Designing a minibinder against a DUF1398 domain-containing protein

A binder for this site had to cover greasy side chains while accommodating the polar and charged groups among them. The target, a DUF1398 domain-containing protein from leotiomyceta, presented helices and loops in which leucine, valine and proline lay alongside glutamine, asparagine, glutamate and arginine. Burying hydrocarbon is generally favorable, whereas taking water away from a polar group carries a cost unless a suitable partner replaces it.

Target sequence: MTLTPIQQVFAQVHSPTSLTFPETIALLLNLGVTRYHVDYISRTTTTYTPRPASKSAADSTSPSAATSTGQTPIATEQMAMPAPAVNPDTSWDAAALARAIRRVQGRQTVYAEFVRECVDAGVAGYIACLVGKRVLYYGLNGDVHVEWFPGAEPMGHK

Starting minibinder, 78 residues: MDPFFERLSPKDQARLTQRAQILAQAAHESPATDEEAVRQAERFLDQAALLDGKLDPPEGRAAFIRRVLAALERLRRQ

Predicted starting complex, target first:
């Protein structure tokens, strides 16, 4: 076994048999991932996994796991991902992005097609916030679209 | 070996096996007891409609959990 469990999840995301978005989120949360960042420019995916604090055991010992282990409190794992070349002249197209999102959620496209549609809509990357239940899509020049997970949008943001 | 598993299409068998392997690998690295691994698998099933809900019947849930535990045992023998 050469792939980590997180790498296996993203291998399945990119495969023709594709994980669904709910399956992907459920697997990543089970692995302790709370956030991931897809960057089409660098062609990387980075995951963020808070480390368990040893003090959560009923011990009254050292309060900092990061201090005792020398590790940072949030682990990162970065892996390559395929993406088309980003054209710096592409304009942000919010309507095209909305269509790309609906198409992949409706299983009309696979992830590779979704990535192409996003790049063509001017998306440079996105941050999936698994605890916050939303995706932050961003463009080259500071445009942002917040996409809530289905059913997670707060009532006052319609 | 598992009658529920054998009734699935080859595509669905591959999906079930891959998800079970990911959970088993995570449980092995934790490490988790069998009981903890079962709870993790149940949480995953509650959060996702694996195979578009084909595992929602109790027989399907049990088959997936057996698959996770079998994969975990294989990892422990290595």
């Amino acid at each position: 076994m050469t792939l980590t469990p997180i790498q296996q999840v993203f291998a399945q995301v990119h495969s023709p048999t594709s994980l669904t978005f709910p399956e992907t989120i459920a697997l990543l949360l089970n692995l302790g991932v709370t956030r991931y960042h897809v960057d089409y420019i660098s062609r990387t995916t980075t995951t963020y996994t808070p480390r368990p604090a040893s003090k959560s055991a009923a011990d009254s010992t050292s309060p900092s796991a990061a201090t005792s282990t020398g590790q940072t409190p949030i682990a990162t794992e970065q892996m390559a991902m395929p993406a088309p070349a980003v054209n710096p002249d592409t304009s942000w197209d919010a309507a095209a992005l909305a269509r790309a999102i609906r198409r992949v959620q409706g299983r009309q496209t696979v992830y590779a097609e979704f990535v192409r549609e996003c790049v063509d809509a001017g998306v440079a990357g996105y941050i999936a916030c698994l605890v916050g239940k939303r995706v932050l899509y961003y463009g080259l020049n500071g445009d942002v679209h917040v996409e809530w997970f289905p059913g997670a949008e707060p009532m006052g943001h319609k | 070996m598992d009658p529920f598993f054998e009734r699935l299409s080859p595509k669905d068998q591959a999906r079930l096996t891959q998800r079970a392997q990911i959970l088993a690998q995570a449980a092995h690295e934790s490490p988790a007891t069998d009981e903890e691994a079962v709870r993790q698998a149940e949480r995953f099933l509650d959060q996702a409609a694996l195979l578009d809900g084909k595992l929602d019947p109790p027989e399907g849930r049990a088959a997936f959990i057996r698959r996770v535990l079998a994969a975990l045992e294989r990892l422990r023998r290595q």

In the starting model, the binder's second helix laid I22 against target Q8, V9 and L27, and L23 against target L27 and N30. Binder F44, in the third helix, met target A26 and L27. Salt bridges joined binder R19 to target E23 and binder D52 to target R107. All structures and binding effects described here were computed, and experiments would be needed to confirm them.

1. The replacement Q40A improved predicted binding over the starting design. Position 40, in the binder's third helix, only grazed target N30, whether it held glutamine or alanine, so the contacts did not explain the gain. Alanine favors helices and may have steadied this one, or it may have spared the interface a flexible polar group that contributed little. This variant became the current lead.

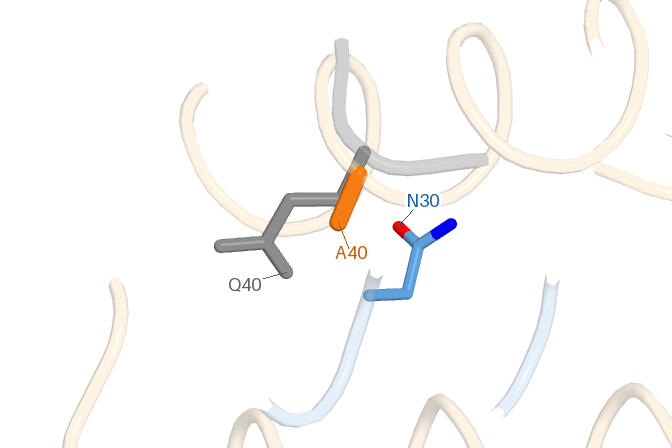
Q40A beside target N30, with the old side chain in gray, the new one in orange and the target in blue. Each close-up shows one of several predicted models, with close polar atoms joined by dashes; a bond that most other predictions lack is treated as absent in the text.

2. With A49G, predicted binding was essentially unchanged. The alanine, in the binder loop after the third helix, had brushed target E23, and glycine made no lasting contact. The methyl group appeared to contribute little, and the current lead was retained.

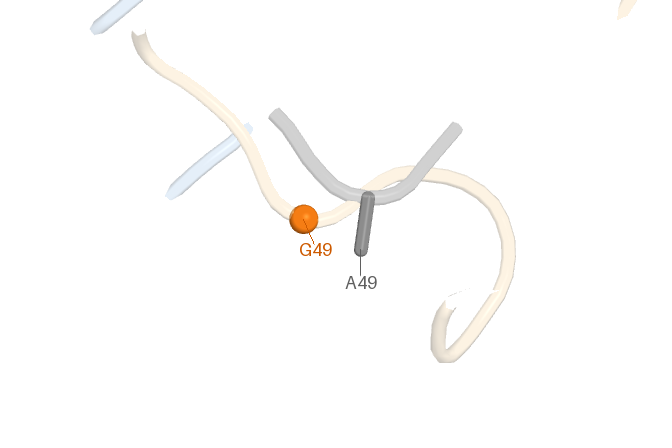
A49G, with no target residue near enough to be drawn.

3. The A32E variant came out behind in the prediction. Binder A32 lay in a loop and had no persistent contact with the target, yet the glutamate variant could not be placed reliably. No lost contact at this position accounted for that, although the added charge may have affected the binder's own conformation. Alanine stayed.

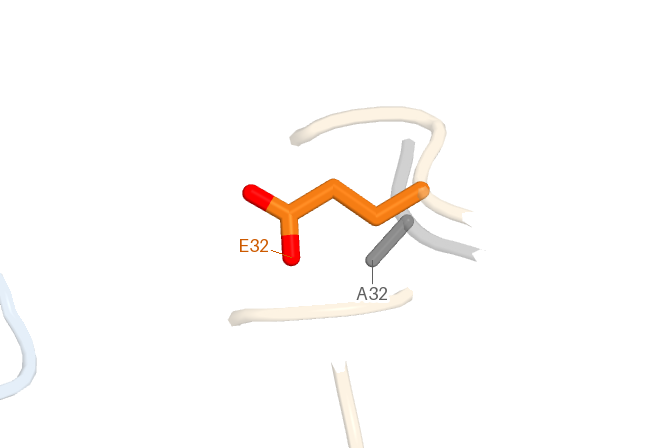
A32E, with no target residue within drawing distance.

4. K11T left predicted binding about where it was. In the binder's second helix, lysine had rested against target T17, which the shorter threonine scarcely reached. Close packing there seemed dispensable, but the replacement offered no advantage and was not carried forward.

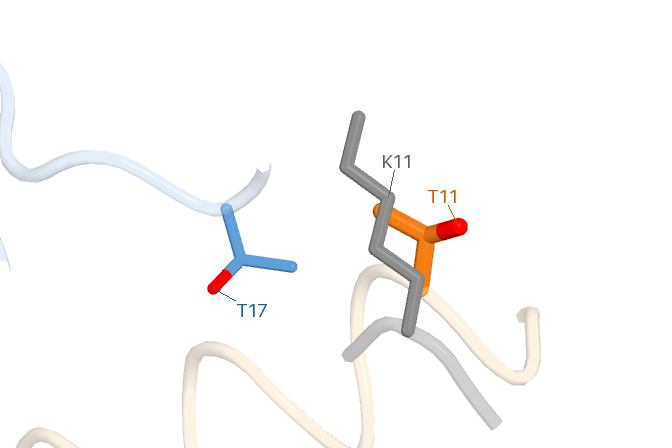
K11T shown with target T17.

5. A48E was predicted to impair binding severely. The small alanine in the binder loop had sat against target E23, and with glutamate there was no dependable model of the complex. A likely reason was that a larger, negatively charged side chain had been put beside another carboxylate, combining crowding with repulsion. The variant was dropped.

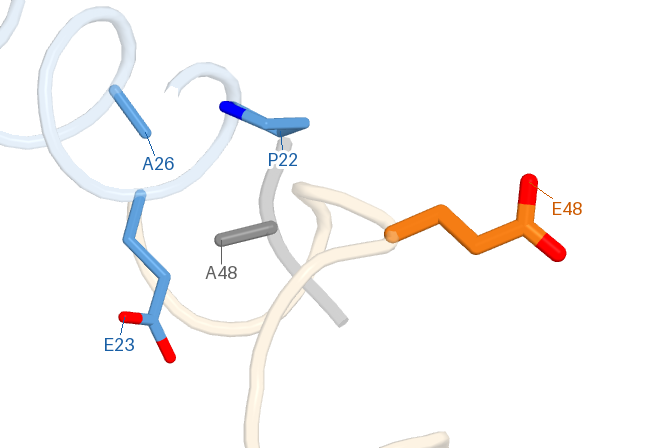
A48E laid onto the earlier design's pose, with target P22, E23 and A26.

6. The A49K variant finished level with the current lead in the prediction. A lysine might have been expected to pair with target E23, which the alanine had lightly touched, but it found no stable partner. Together with the glycine result, this suggested that the side chain at binder position 49 had little role in recognition. A49 was kept.

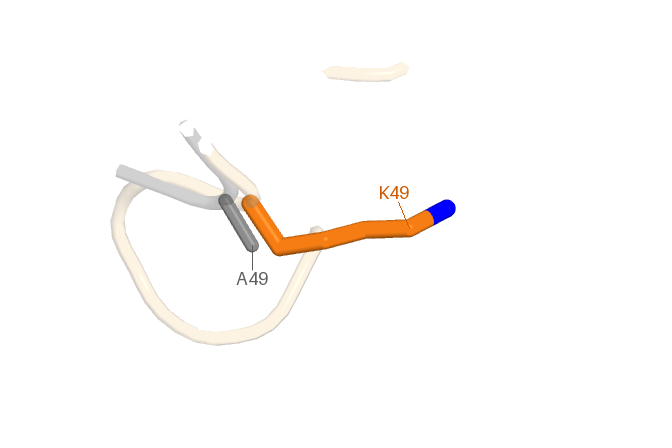
A49K, with no target residue close enough to appear.

7. A40L gave a poorer predicted binder. Leucine pressed against target N30 more fully than alanine had, but binder L23 lost its packing with that same asparagine, and binder A48 lost its contact with target E23. The extra bulk apparently made one contact at the expense of others, so alanine remained at position 40.

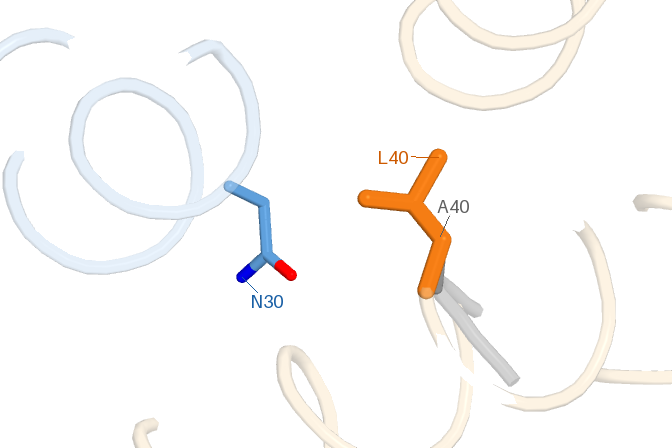
A40L next to target N30.

8. K11Q and Q18L, made together in the second helix, reduced predicted binding. Binder Q11 only skimmed target T17, where lysine had packed. Binder L18 still lay against target Q12 but could not form the hydrogen bond that glutamine had made. Because a similar loss of contact at position 11 had been harmless with threonine, suspicion fell on the branched leucine, although this pair did not isolate it. Neither replacement was kept.

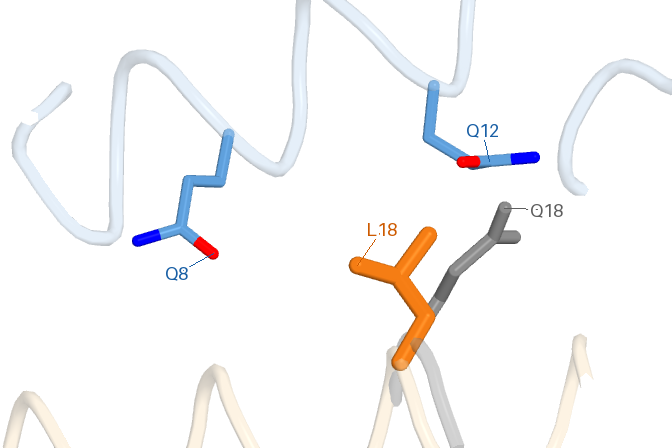
Q18L with target Q8 and Q12.

9. Q25W came out far behind in the prediction. In the current lead, Q25 of the binder's second helix lay against target M1 and P5 and formed a hydrogen bond to target Q8. The tryptophan variant had no trustworthy bound arrangement. Its rigid double ring probably could not fit where a slender, flexible amide had, and it was discarded.

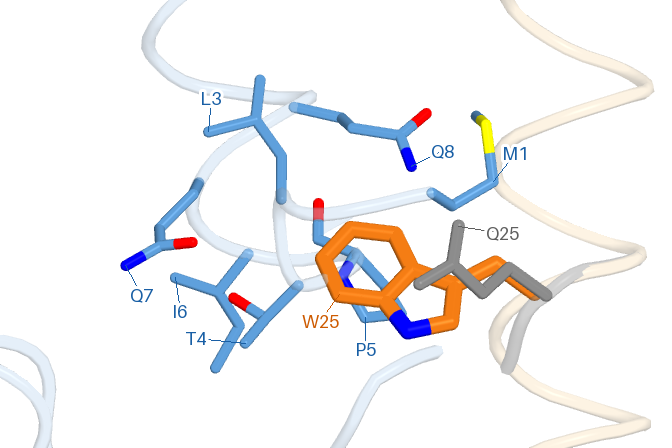
Q25W superimposed on the earlier design's pose, with target residues including M1, P5 and Q8.

10. R15K made no appreciable difference to predicted binding. Arginine, in the binder's second helix, had formed a salt bridge with target E23, whereas lysine made only glancing contact with target T17. That particular ion pair thus seemed to be worth little, at least while the positive charge was preserved. The current lead kept R15.

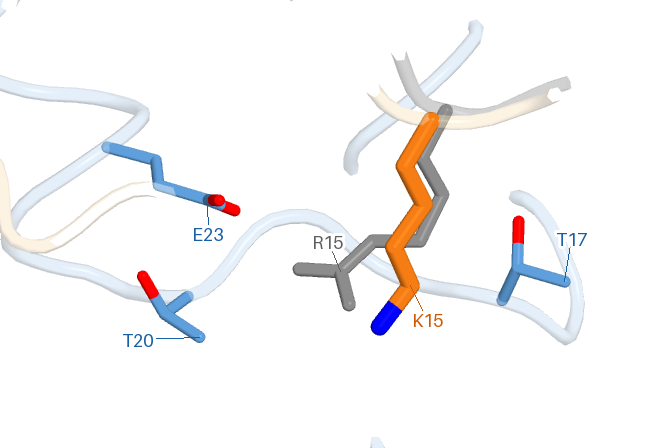
R15K with target T17, T20 and E23.

11. With Q25Y, predicted binding was greatly reduced. As with tryptophan, the complex could not be modelled with confidence. Tyrosine can form hydrogen bonds, but its hydroxyl sits at the end of a stiff ring and was presumably no substitute for the amide that had reached target Q8. Both results argued against aromatic bulk beside target M1 and P5, and binder Q25 stayed.

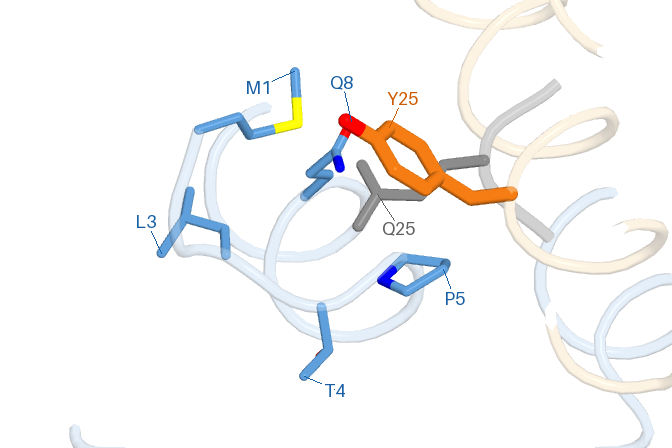
Q25Y among target M1, L3, T4, P5 and Q8.

12. The variant combining T17E and R19M was a much better predicted binder. Both positions lay in the second helix, but binder residue 17 had no sustained target contact before or after. Binder M19 kept the packing against target L19 and exchanged arginine's salt bridge to target E23 for simple packing on that residue. Elsewhere, binder R15 gained contact with target L19, while binder A48 lost contact with target E23. A flexible, nonpolar methionine plausibly suited the leucine surface better than a charged group did, though this variant alone could not divide the credit. Both replacements entered the current lead.

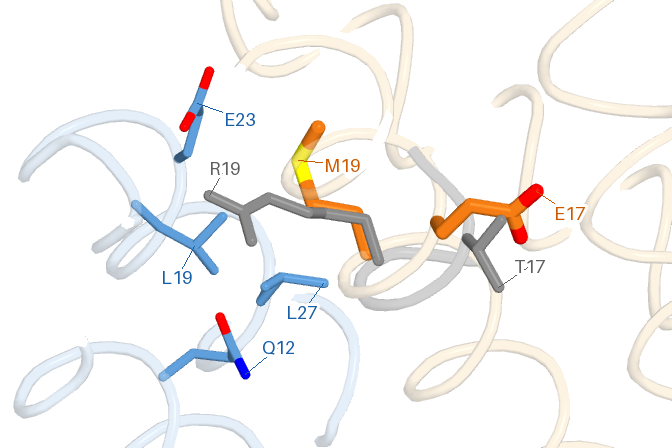
R19M and T17E, with target Q12, L19, E23 and L27.

13. A48Y together with D52H was predicted to impair binding. In the binder loop, A48 had by now settled against target P22, whereas tyrosine only brushed target E23 and A26. Histidine gave up the salt bridge from binder D52 to target R107. Binder L50 and L51 lost their respective packing and backbone hydrogen bond with target E23, and binder R15 left target L19. New contacts, from binder M19 to target L27 and binder L51 to target P22, evidently did not compensate. The loop seemed to have shifted, and the pair was rejected.

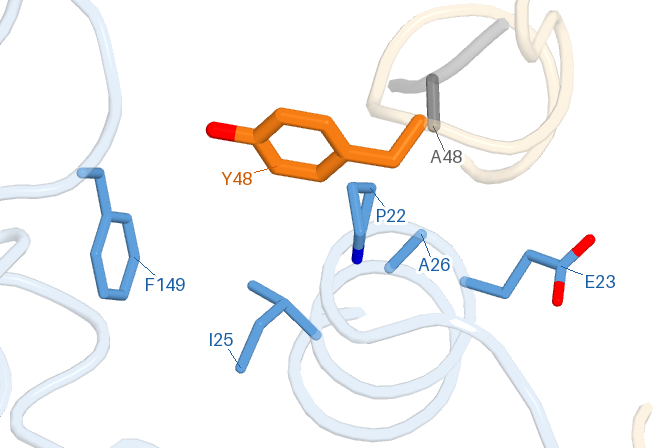
A48Y with target P22, E23, I25, A26 and F149.

14. The reversal M19R, which left binder E17 in place, came out behind in the prediction. Arginine recovered its salt bridge with target E23, and binder A48 again touched that glutamate. Binder R15, however, lost both its own bridge to target E23 and its packing on target L19, suggesting that the two arginines competed for one site. This comparison isolated a benefit from methionine without settling what T17E had contributed. M19 was retained.

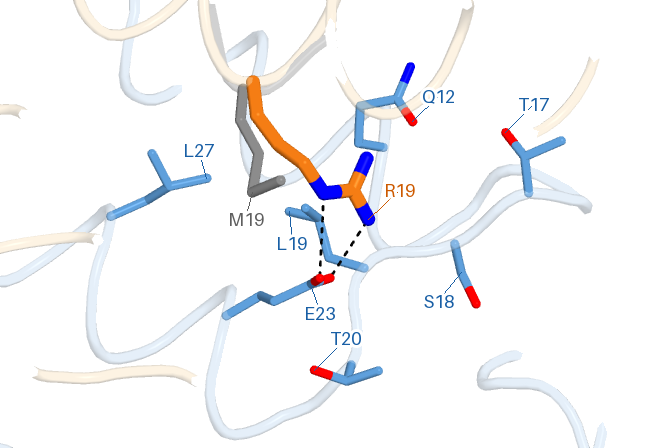
M19R with target residues including L19, E23 and L27.

15. I22L and D52S together made a far poorer predicted binder. Binder I22 had fitted among target P5, Q8, V9 and L27. Leucine, which branches one carbon farther from the backbone, kept target Q8 and L27 but traded P5 and V9 for Q12. Binder A26 moved from target P5 to L31, among other rearrangements, and binder S52 could not preserve the salt bridge with target R107. Either the altered shape or the missing charge could have been responsible, or both. Neither replacement was adopted.

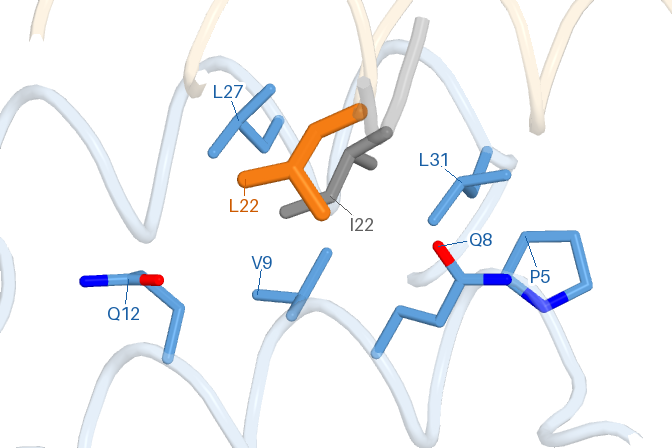
I22L among target P5, Q8, V9, Q12, L27 and L31.

16. A48Y on its own reduced predicted binding. Tyrosine maintained the contact with target P22 and added target I25, while binder M19 reached target L27. The contacts therefore gave no clear reason for the loss, although accommodating a large ring may have strained the loop. Since glutamate had also fared badly here, a small side chain seemed preferable, and binder A48 stayed.

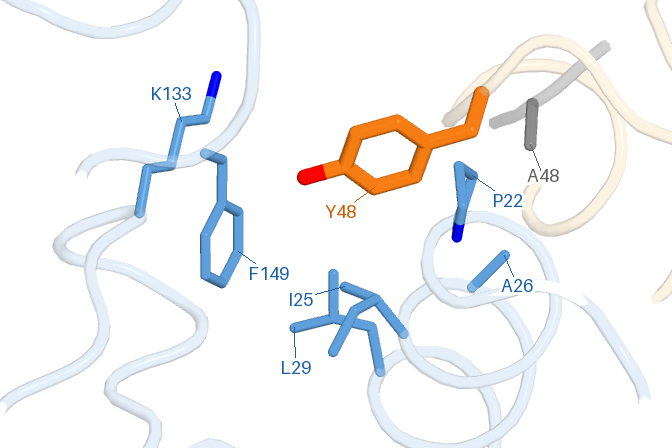
A48Y with target P22, I25, A26, L29, K133 and F149.

17. Predicted binding was about the same with L51D. The binder's loop leucine had made a backbone hydrogen bond to target E23, whereas aspartate lay only loosely near target T20, E23 and R107. Binder R15 shifted its packing from target L19 to T17, and binder I22 lost touch with target P5. These changes were apparently minor or offset one another, and the current lead stood.

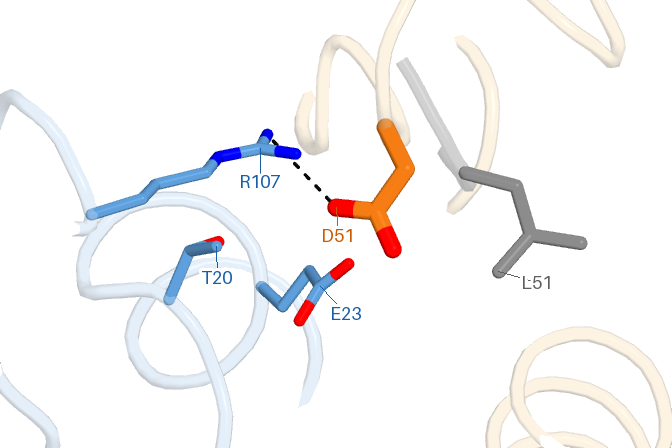
L51D near target T20, E23 and R107.

18. I22D was predicted to impair binding drastically. No reliable placement emerged for the variant, which had a short, charged side chain where isoleucine had nestled among target P5, Q8, V9 and L27. Burying a carboxylate on this largely nonpolar patch would be costly, and the hydrophobic packing would be forfeited too. Isoleucine was kept.

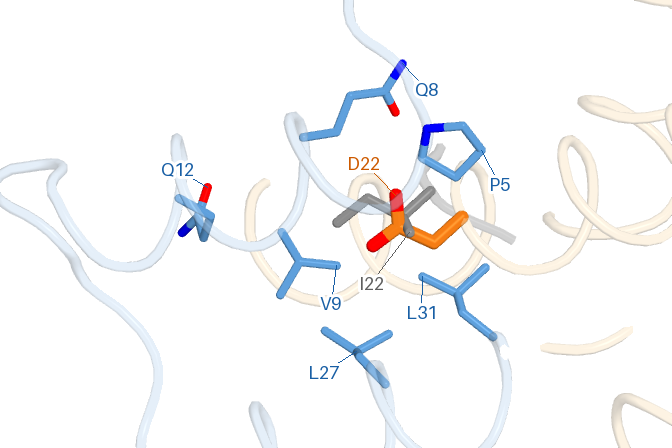
I22D with target P5, Q8, V9, Q12, L27 and L31.

19. The Q18A variant came out ahead in the prediction. Alanine still lay against target Q12, and two neighbors in the second helix gained contacts: binder A14 with target T17, and binder M19 with target L27. A smaller side chain may have let the helix settle closer, a reading consistent with the earlier setback for the pair containing the bulkier Q18L. The replacement was carried forward.

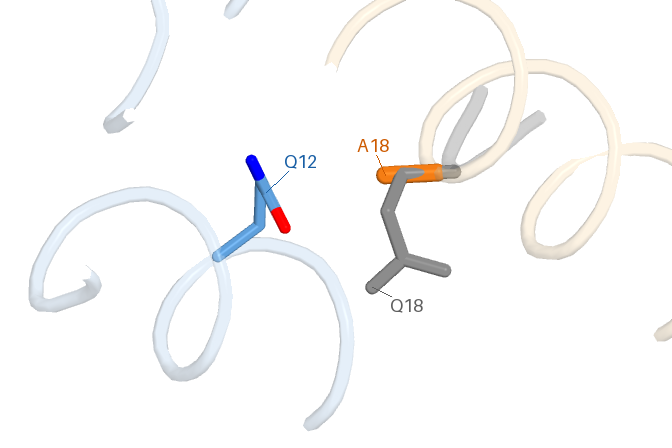
Q18A beside target Q12.

The best design overall carried T17E, Q18A, R19M and Q40A. Its predicted binding was greatly improved over the start, and its interface was modelled with confidence.

Final sequence: MDPFFERLSPKDQARLEAMAQILAQAAHESPATDEEAVRAAERFLDQAALLDGKLDPPEGRAAFIRRVLAALERLRRQ

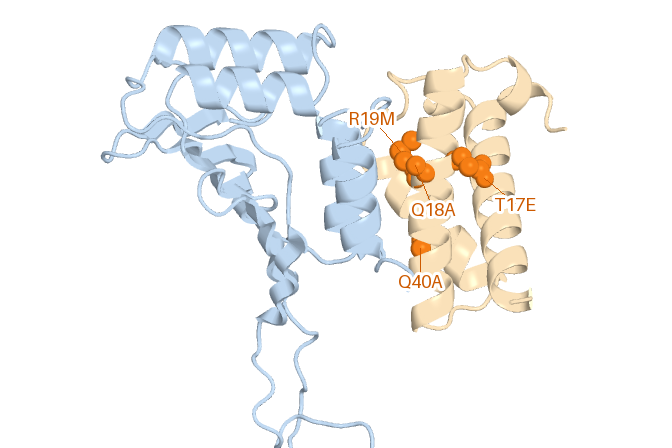
The whole final complex, with the target in pale blue, the binder in pale orange and side chains that differ from the start as orange spheres.

The predictions favored a binder whose second helix presented a closely fitting, largely nonpolar face. Binder I22 covered the patch formed by target P5, V9 and L27, and methionine was preferred to arginine at binder position 19, against target L19, E23 and L27. Binder L23 and F44 added hydrophobic packing around target L27 and N30, although neither was varied. Alanine was the best residue tried at binder positions 18, 40 and 48, and glutamine was strongly preferred to aromatic rings at position 25.

Around that face, the favored design paired binder R15 with target E23 and binder D52 with target R107. Lysine served about equally well at position 15, and the value of D52 was never tested alone. Binder positions 11, 49 and 51 tolerated the single replacements tried. The predictions argued against acidic side chains at binder positions 22, 32 and 48, and against added bulk at 25, 40 and 48, even where it created new contacts.